# Reading the interface between TusB and a minibinder

The surface covered by this binder lay on the sulfur relay protein TusB from Vibrio. It took in a helix bearing both hydrophobic and charged side chains, a strand near the end of the chain, and neighbouring loops. The binder, 76 residues long, met it mainly through its third and fourth helices.

Target sequence: MLHIIKNETGFKHAQCYLNLHDAIILTQDASYLAGMPLFSEKDNVFVLSEDLQARGLSVESSNNLQVIDFKGFVELTETHENSITWE

Starting binder sequence: RNRRVLRAFLASVLEEYKRDPEEAEEEAEERVEEFVEESDDDDVDADEALELVKILFRWLKRNPDAARDFIDILRS

Modelled complex:
């Protein structure tokens, strides 16, 4: 399952539905979460570089979070059969 | 490079897919070729752009409600 998170409220709603192998992509205002220590035990977390740049945020890819662009987002949709958007 | 032009193009393709999926798929190659020619951008590859459009169409067939959400993300 690919979880598309659009803001902090969406992240809070999604938390009890996350399975071990699910992917999370932080988009729009959820980009502000990328700098927080919320994902220390996860390795399928992504954030859009375009949304980071639009908000003036600097976040580097790490073991727990990958910065990807729109091309990467499109490719990510193919690796997961189903997706759901939380806001 | 001008990523905003690509984002706008993808959004327009998805809007058309929402209205008429079969026509959008039939016209996809021609629309991509026109976009690439009009861009005059040597970083825009027609084959790559078409592949992205095809991936998006497959995603929408599996997830019919996703188009609205993705368009919102592209236009934010």
């Amino acid at each position: 399952m690919l979880h598309i998170i659009k803001n902090e409220t969406g992240f809070k709603h999604a938390q009890c539905y996350l399975n071990l192998h699910d992917a999370i992509i932080l988009t729009q205002d959820a980009s502000y979460l990328a700098g927080m220590p919320l994902f220390s035990e996860k390795d399928n977390v992504f954030v859009l570089s375009e949304d980071l740049q639009a908000r003036g945020l600097s976040v580097e890819s790490s073991n727990n979070l990958q910065v990807i662009d729109f091309k990467g987002f499109v490719e990510l949709t193919e690796t997961h059969e189903n997706s759901i958007t939380w806001e | 490079r001008n990523r905003r032009v690509l984002r706008a193009f993808l959004a327009s393709v998805l809007e058309e897919y929402k209205r008429d999926p079969e026509e959008a798929e039939e016209e996809a190659e021609e629309r991509v070729e026109e976009f690439v020619e009009e861009s005059d951008d040597d970083d825009v590859d027609a084959d790559e752009a078409l592949e992205l459009v095809k991936i998006l169409f497959r995603w929408l067939k599996r997830n019919p409600d996703a188009a609205r959400d993705f368009i919102d993300i592209l236009r934010s």

All structures and binding outcomes here came from a model, and none was measured. Each design was made from the baseline, the best binder up to that point, and compared with it. Changes always refer to binder positions.

## Across the binding face

The first design changed R to M at position 7, R to I at position 58, D to V at position 69 and L to M at position 74. Binder R7 and L74 had rested on target F70, binder R58 had formed a salt bridge with target E78, and binder D69 had hydrogen-bonded to target T85. The result was predicted to bind far worse, and the model could not place it reliably. Losing two polar interactions may have hurt, though no single change could be blamed.

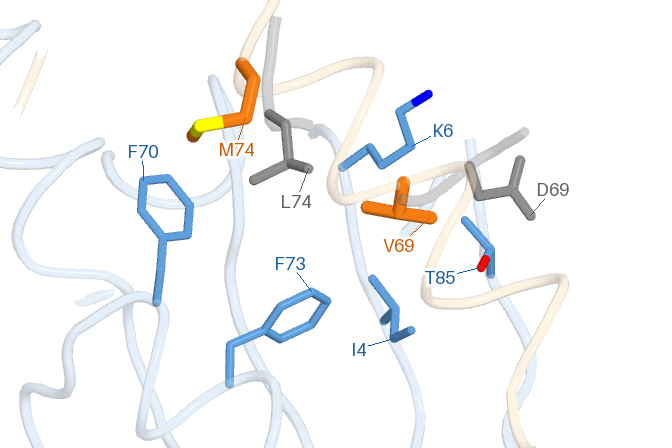
D to V at position 69 and L to M at position 74 near target K6, F70, F73 and T85, with old side chains gray, new ones orange and target residues blue. Only one of the repeated predictions is pictured each time, with dashes for its possible hydrogen bonds; the description keeps to bonds found in a majority of the models.

Next came L to I at position 52, L to F at position 56, R to Y at position 58 and I to V at position 73. Both leucines had touched target V74, and the arginine had paired with target E78. The isoleucine, in helix 4, had packed against target T27, Q28, F70 and F73. By the model, this design was much less likely to bind, and its position was uncertain. The hydrophobic replacements may have had unsuitable shapes, or the missing charge may have mattered.

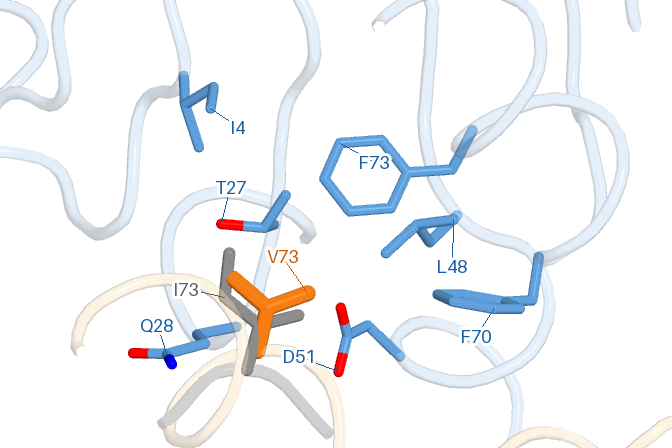
I to V at position 73, among target T27, Q28, F70 and F73.

Another design combined R to E at position 62, N to Y at position 63, F to M at position 70 and D to H at position 72. Binder R62 had hydrogen-bonded to the backbone of target T77 and E81, and binder N63 to that of target E81 and S83. Binder F70 had touched target F73, while binder D72 had paired with target K6. The set was predicted to weaken binding greatly, leaving no dependable pose. Several polar links had been altered at once, any of which could have counted.

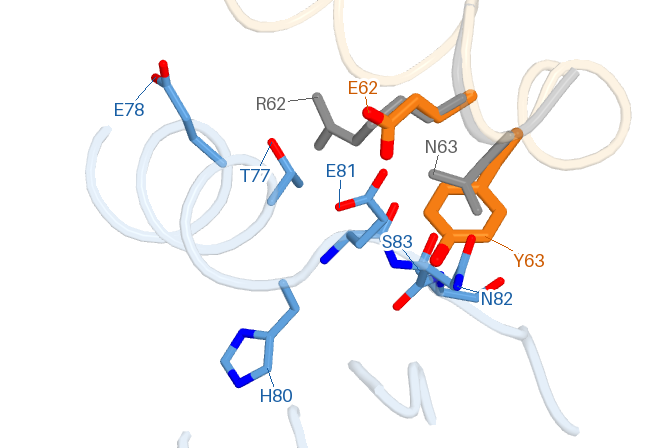
R to E at position 62 and N to Y at position 63, overlaid on the baseline pose near target T77, E81, N82 and S83.

## Helix 3 and the target's helix

A single change, I to K at position 55, replaced a side chain that lay against target V74 and E78. Predicted binding stayed about the same, and the baseline was kept. The lysine preserved both contacts and added a salt bridge with target E75. Its long carbon chain probably stood in for isoleucine, while an exposed salt bridge, which competes with water, may have added little.

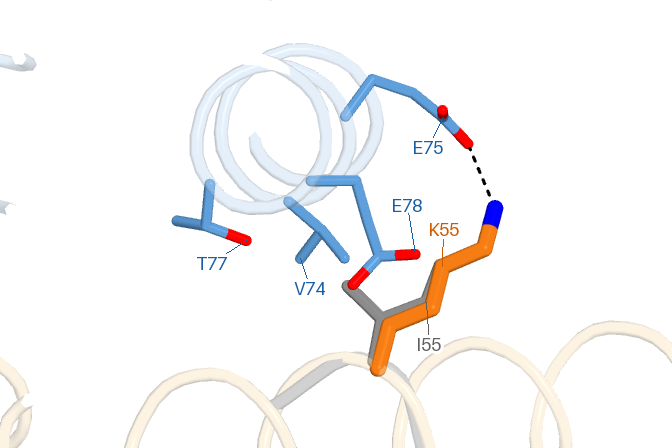
I to K at position 55, beside target V74, E75 and E78.

The following design carried R to G at position 3, I to N at position 55, W to Y at position 59 and I to Y at position 73. Binder R3 had paired with target D69, and binder W59 had covered target I4, T77 and S83. The isoleucines had packed near target V74 and F73, respectively. This combination was predicted to bind worse, without a trustworthy pose. Polar groups at formerly hydrophobic sites were one possible cause, and glycine's tendency to loosen helices was another.

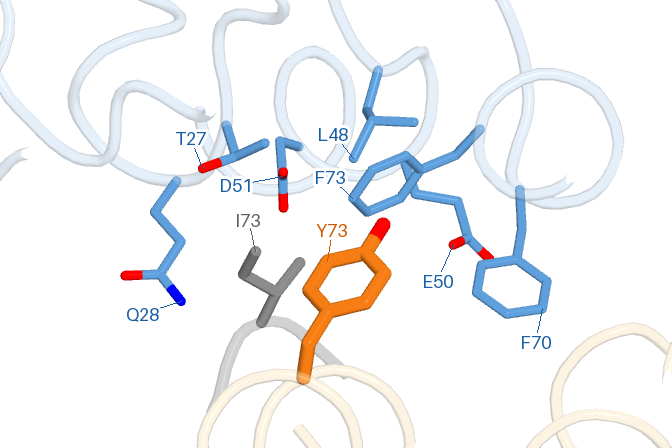
I to Y at position 73, near target T27, Q28, F70 and F73.

## Helix 4 and its surroundings

Binder D69 packed on target T85 and hydrogen-bonded to it, close to the like charge of target E87. Changing D to E at position 69 made binding less likely, by the model, and no clear arrangement emerged. Since the charge was unchanged, the extra carbon may have carried the acid beyond its best reach.

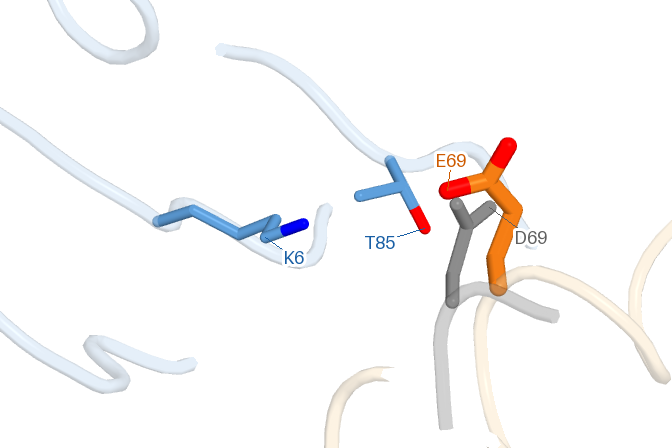
D to E at position 69, with target K6 and T85.

D to R at position 69 put a positive charge in place of that same T85 partner. The design was predicted to bind far worse and could not be placed with confidence. Arginine might have attracted target E87, but it was much longer than aspartate, and positively charged target K6 was also nearby. Either could have counted against it.

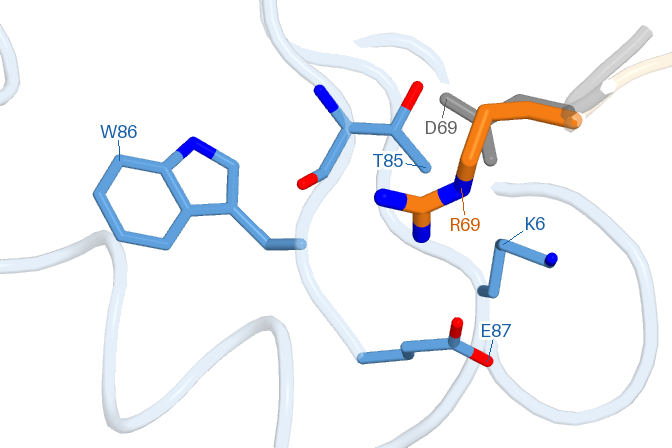
D to R at position 69, overlaid on the baseline pose near target K6, T85 and E87.

I to F at position 73 enlarged the side chain nestled among target T27, Q28, F70 and F73. This change was predicted to weaken binding sharply. There was no reliable pose to inspect, but a rigid ring plausibly needed more room than the site offered.

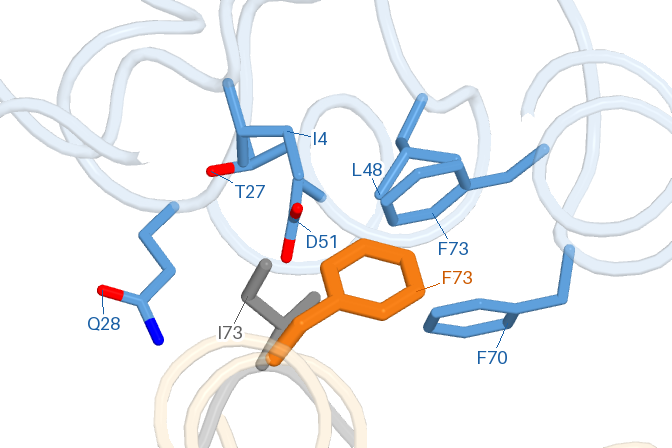
I to F at position 73, overlaid on the baseline pose among target T27, Q28, F70 and F73.

One design joined L to V at position 52, D to E at position 69, F to Y at position 70 and L to A at position 74. The original residues had touched target K71 and V74, T85, F73 and F70, respectively. It was far less likely to bind, by the model, and its placement was unresolved. The glutamate had already been unfavorable alone, and shortening two leucines may also have left gaps in the packing.

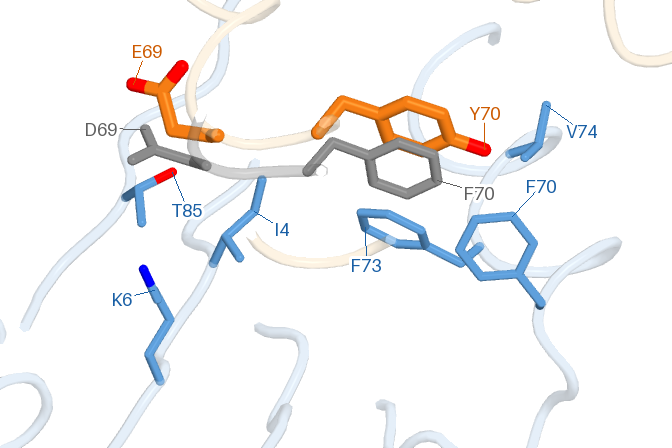
D to E at position 69 and F to Y at position 70, near target K6, F70, F73 and T85.

D to N at position 69 kept the size of the side chain bonded to target T85 but removed its charge. The design was predicted to bind worse. Asparagine still touched T85 but lacked the hydrogen bond, and binder N63 lost its packing on target N82. Together, the substitutions here suggested that the site preferred a side chain both short and acidic, despite nearby target E87.

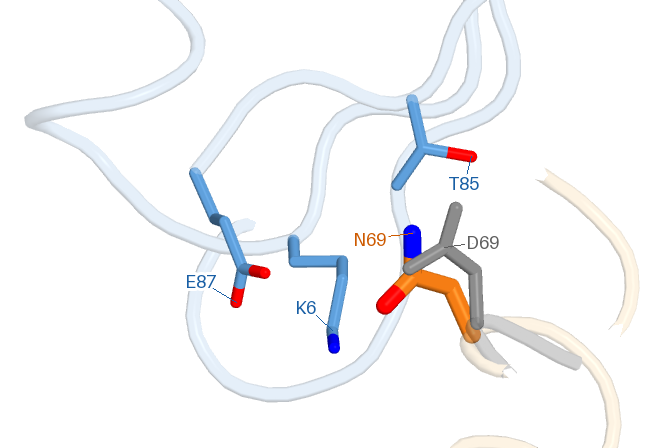
D to N at position 69, with target K6, T85 and E87.

## The outskirts in helix 1

S to E at position 12 altered a residue with no lasting contact with the target. The model found binding about as likely as before, so the starting binder remained the baseline. The glutamate found no steady partner either, which probably explained the indifference. Elsewhere, binder S76 stopped packing on target Q28.

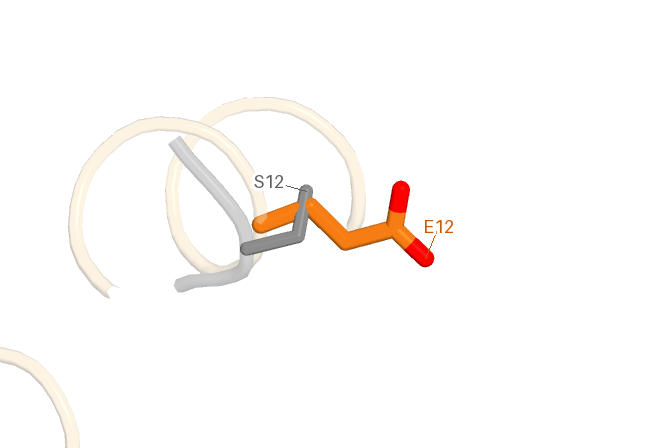
S to E at position 12, with no target residue close enough to be drawn.

## Helix 3 and the loop beyond it

The next design brought together E to D at position 48, R to Y at position 58, W to V at position 59 and N to A at position 63. The first two residues had formed salt bridges with target K71 and E78, and the other two had hydrogen-bonded to target S83. Binding was predicted to be far weaker, with no settled pose. Valine and alanine offered less surface and no side-chain hydrogen bonds, though their effects could not be separated from the rest.

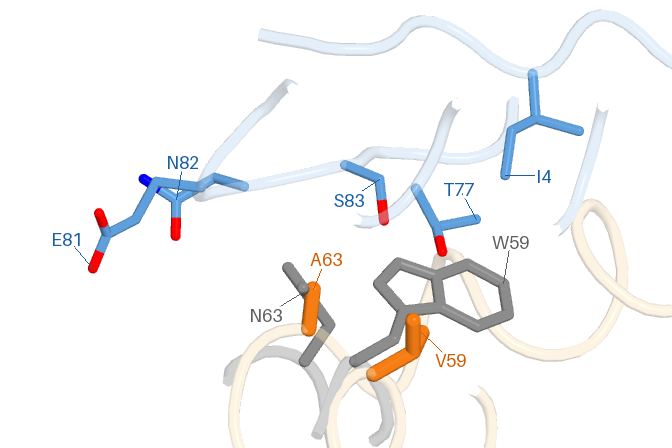
W to V at position 59 and N to A at position 63, overlaid on the baseline pose near target I4, T77, E81 and S83.

With I to F at position 55, an aromatic ring replaced the side chain lying on target V74 and E78. By the model, the binder became much less likely to bind, and its location was unclear. Lysine had been tolerated here, so the difficulty was probably the ring's width and stiffness.

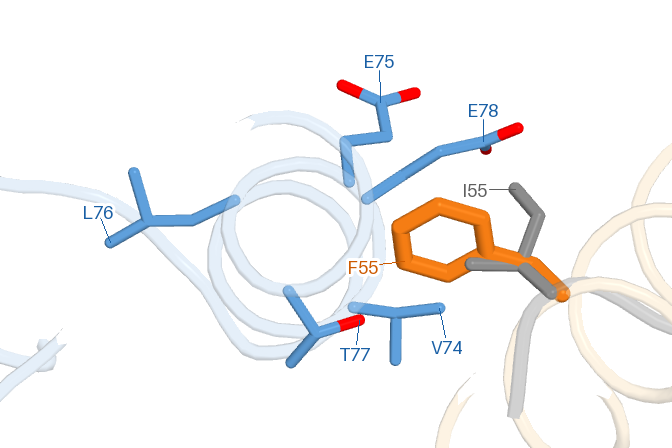
I to F at position 55, overlaid on the baseline pose beside target V74, E75 and E78.

N to Y at position 63 was then tried alone. This loop residue had touched target N82 and bonded to the backbone of target E81 and S83. The change was predicted to weaken binding severely, and no convincing complex formed in the model. A bulky ring may not have fitted so close to the target's backbone.

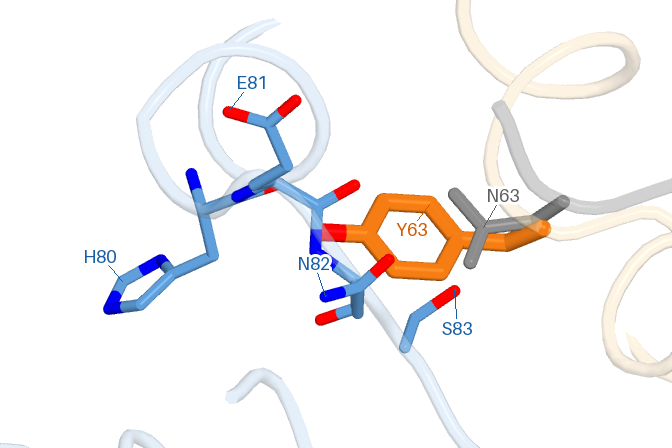
N to Y at position 63, overlaid on the baseline pose near target E81, N82 and S83.

R to E at position 62 reversed the charge of the residue bonded to the backbone of target T77 and E81. This design was predicted to bind far worse, with its pose in doubt. Arginine can donate hydrogen bonds to backbone oxygens, whereas a charged glutamate cannot. Nearby target E78 and E81 probably repelled the new acid as well.

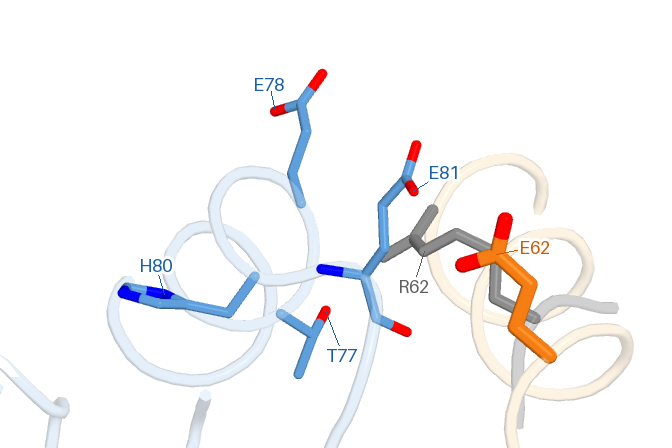
R to E at position 62, near target T77, E78, H80 and E81.

A further design combined E to R at position 34, I to K at position 55, W to F at position 59 and N to Q at position 63. Binder E34, in helix 2, had no steady target contact. The isoleucine had touched target V74 and E78, the tryptophan target I4, T77 and S83, and the asparagine target E81, N82 and S83. The design was predicted to bind better and became the baseline, carrying all four changes forward.

Binder K55 again kept its packing and paired with target E75. However, binder R34 had no steady partner, F59 packed only on target T77, and Q63 merely grazed its neighbours. Binder R3 also lost its salt bridge with target D69. These contacts did not explain the gain, and the lysine alone had made little difference.

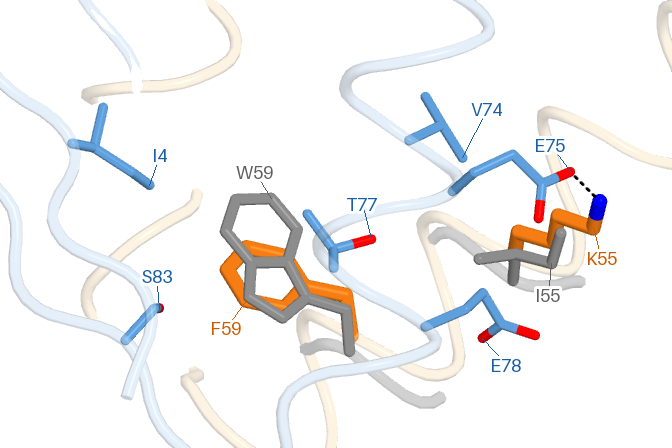
I to K at position 55 and W to F at position 59, near target V74, E75, T77, E78 and S83.

## Helix 4 from end to end

A to E at position 66 lengthened a helix 4 residue that had made no consistent contact with the target. The change was predicted to strengthen binding greatly, and it joined the baseline. The glutamate packed on target S83 and I84 and hydrogen-bonded to both the backbone and side chain of target T85. It probably anchored the helix by reaching polar groups on the strand that alanine could not use. Binder Q63 also gained a bond to the backbone of target S83, and binder R3 a salt bridge with target E50, while binder D72 lost its bond to target Q28.

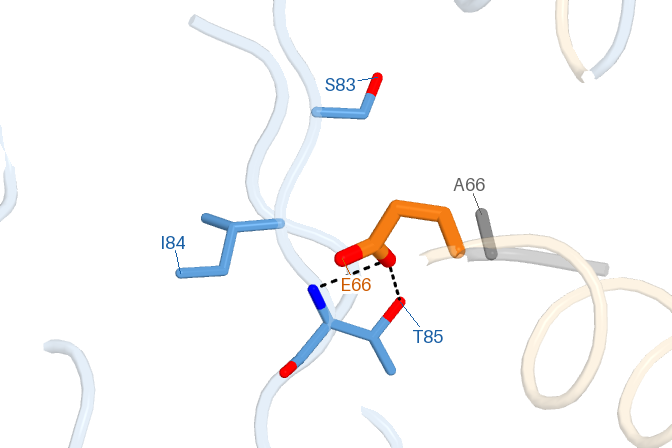
A to E at position 66, beside target S83, I84 and T85.

Onto this baseline went L to N at position 56, Q to M at position 63, D to P at position 72 and L to I at position 74. The leucines had packed on target V74 and F70, the glutamine had bonded to target S83, and the aspartate had only brushed target Q28. The model rated the design far less likely to bind and gave it no firm placement. Proline may have disrupted helix 4, although lost hydrophobic packing or the missing hydrogen bond could also have contributed.

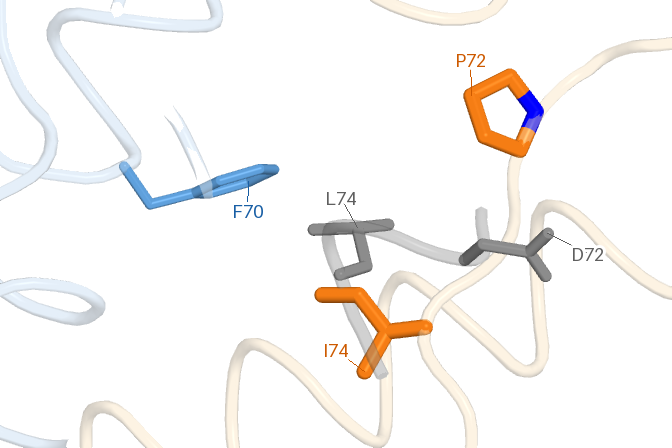
D to P at position 72 and L to I at position 74, overlaid on the baseline pose near target F70.

## The whole interface

The best design was the one that added E66 to R34, K55, F59 and Q63. It was predicted to bind far better than the starting binder, with a confidently modelled interface.

Final binder sequence: RNRRVLRAFLASVLEEYKRDPEEAEEEAEERVERFVEESDDDDVDADEALELVKKLFRFLKRQPDEARDFIDILRS

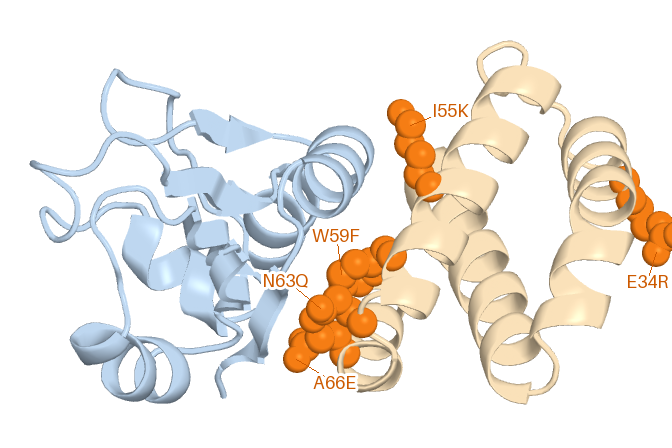
The final complex, with the target pale blue, the binder pale orange and side chains that differ from the start as orange spheres.

The predictions favored a hydrophobic center bordered by well-fitted polar groups. In the final model, binder L10, L52, L56, F70, I73 and L74 covered target F70, F73 and V74, and binder F59 lay on target T77 and S83. Position 55 accepted isoleucine or lysine, while binder R58 and R3 supplied positive partners for target acids.

Along the target's strand and the stretch leading into it, the model favored arginine at binder position 62 for backbone hydrogen bonds, with an amide at 63. It favored glutamate at 66 to reach target T85, the clearest single gain, and a short aspartate at 69, which finally paired with target K6. The changes to avoid, by these predictions, were aromatic rings at 55, 63 and 73, an acid at 62, and a longer or uncharged side chain at 69.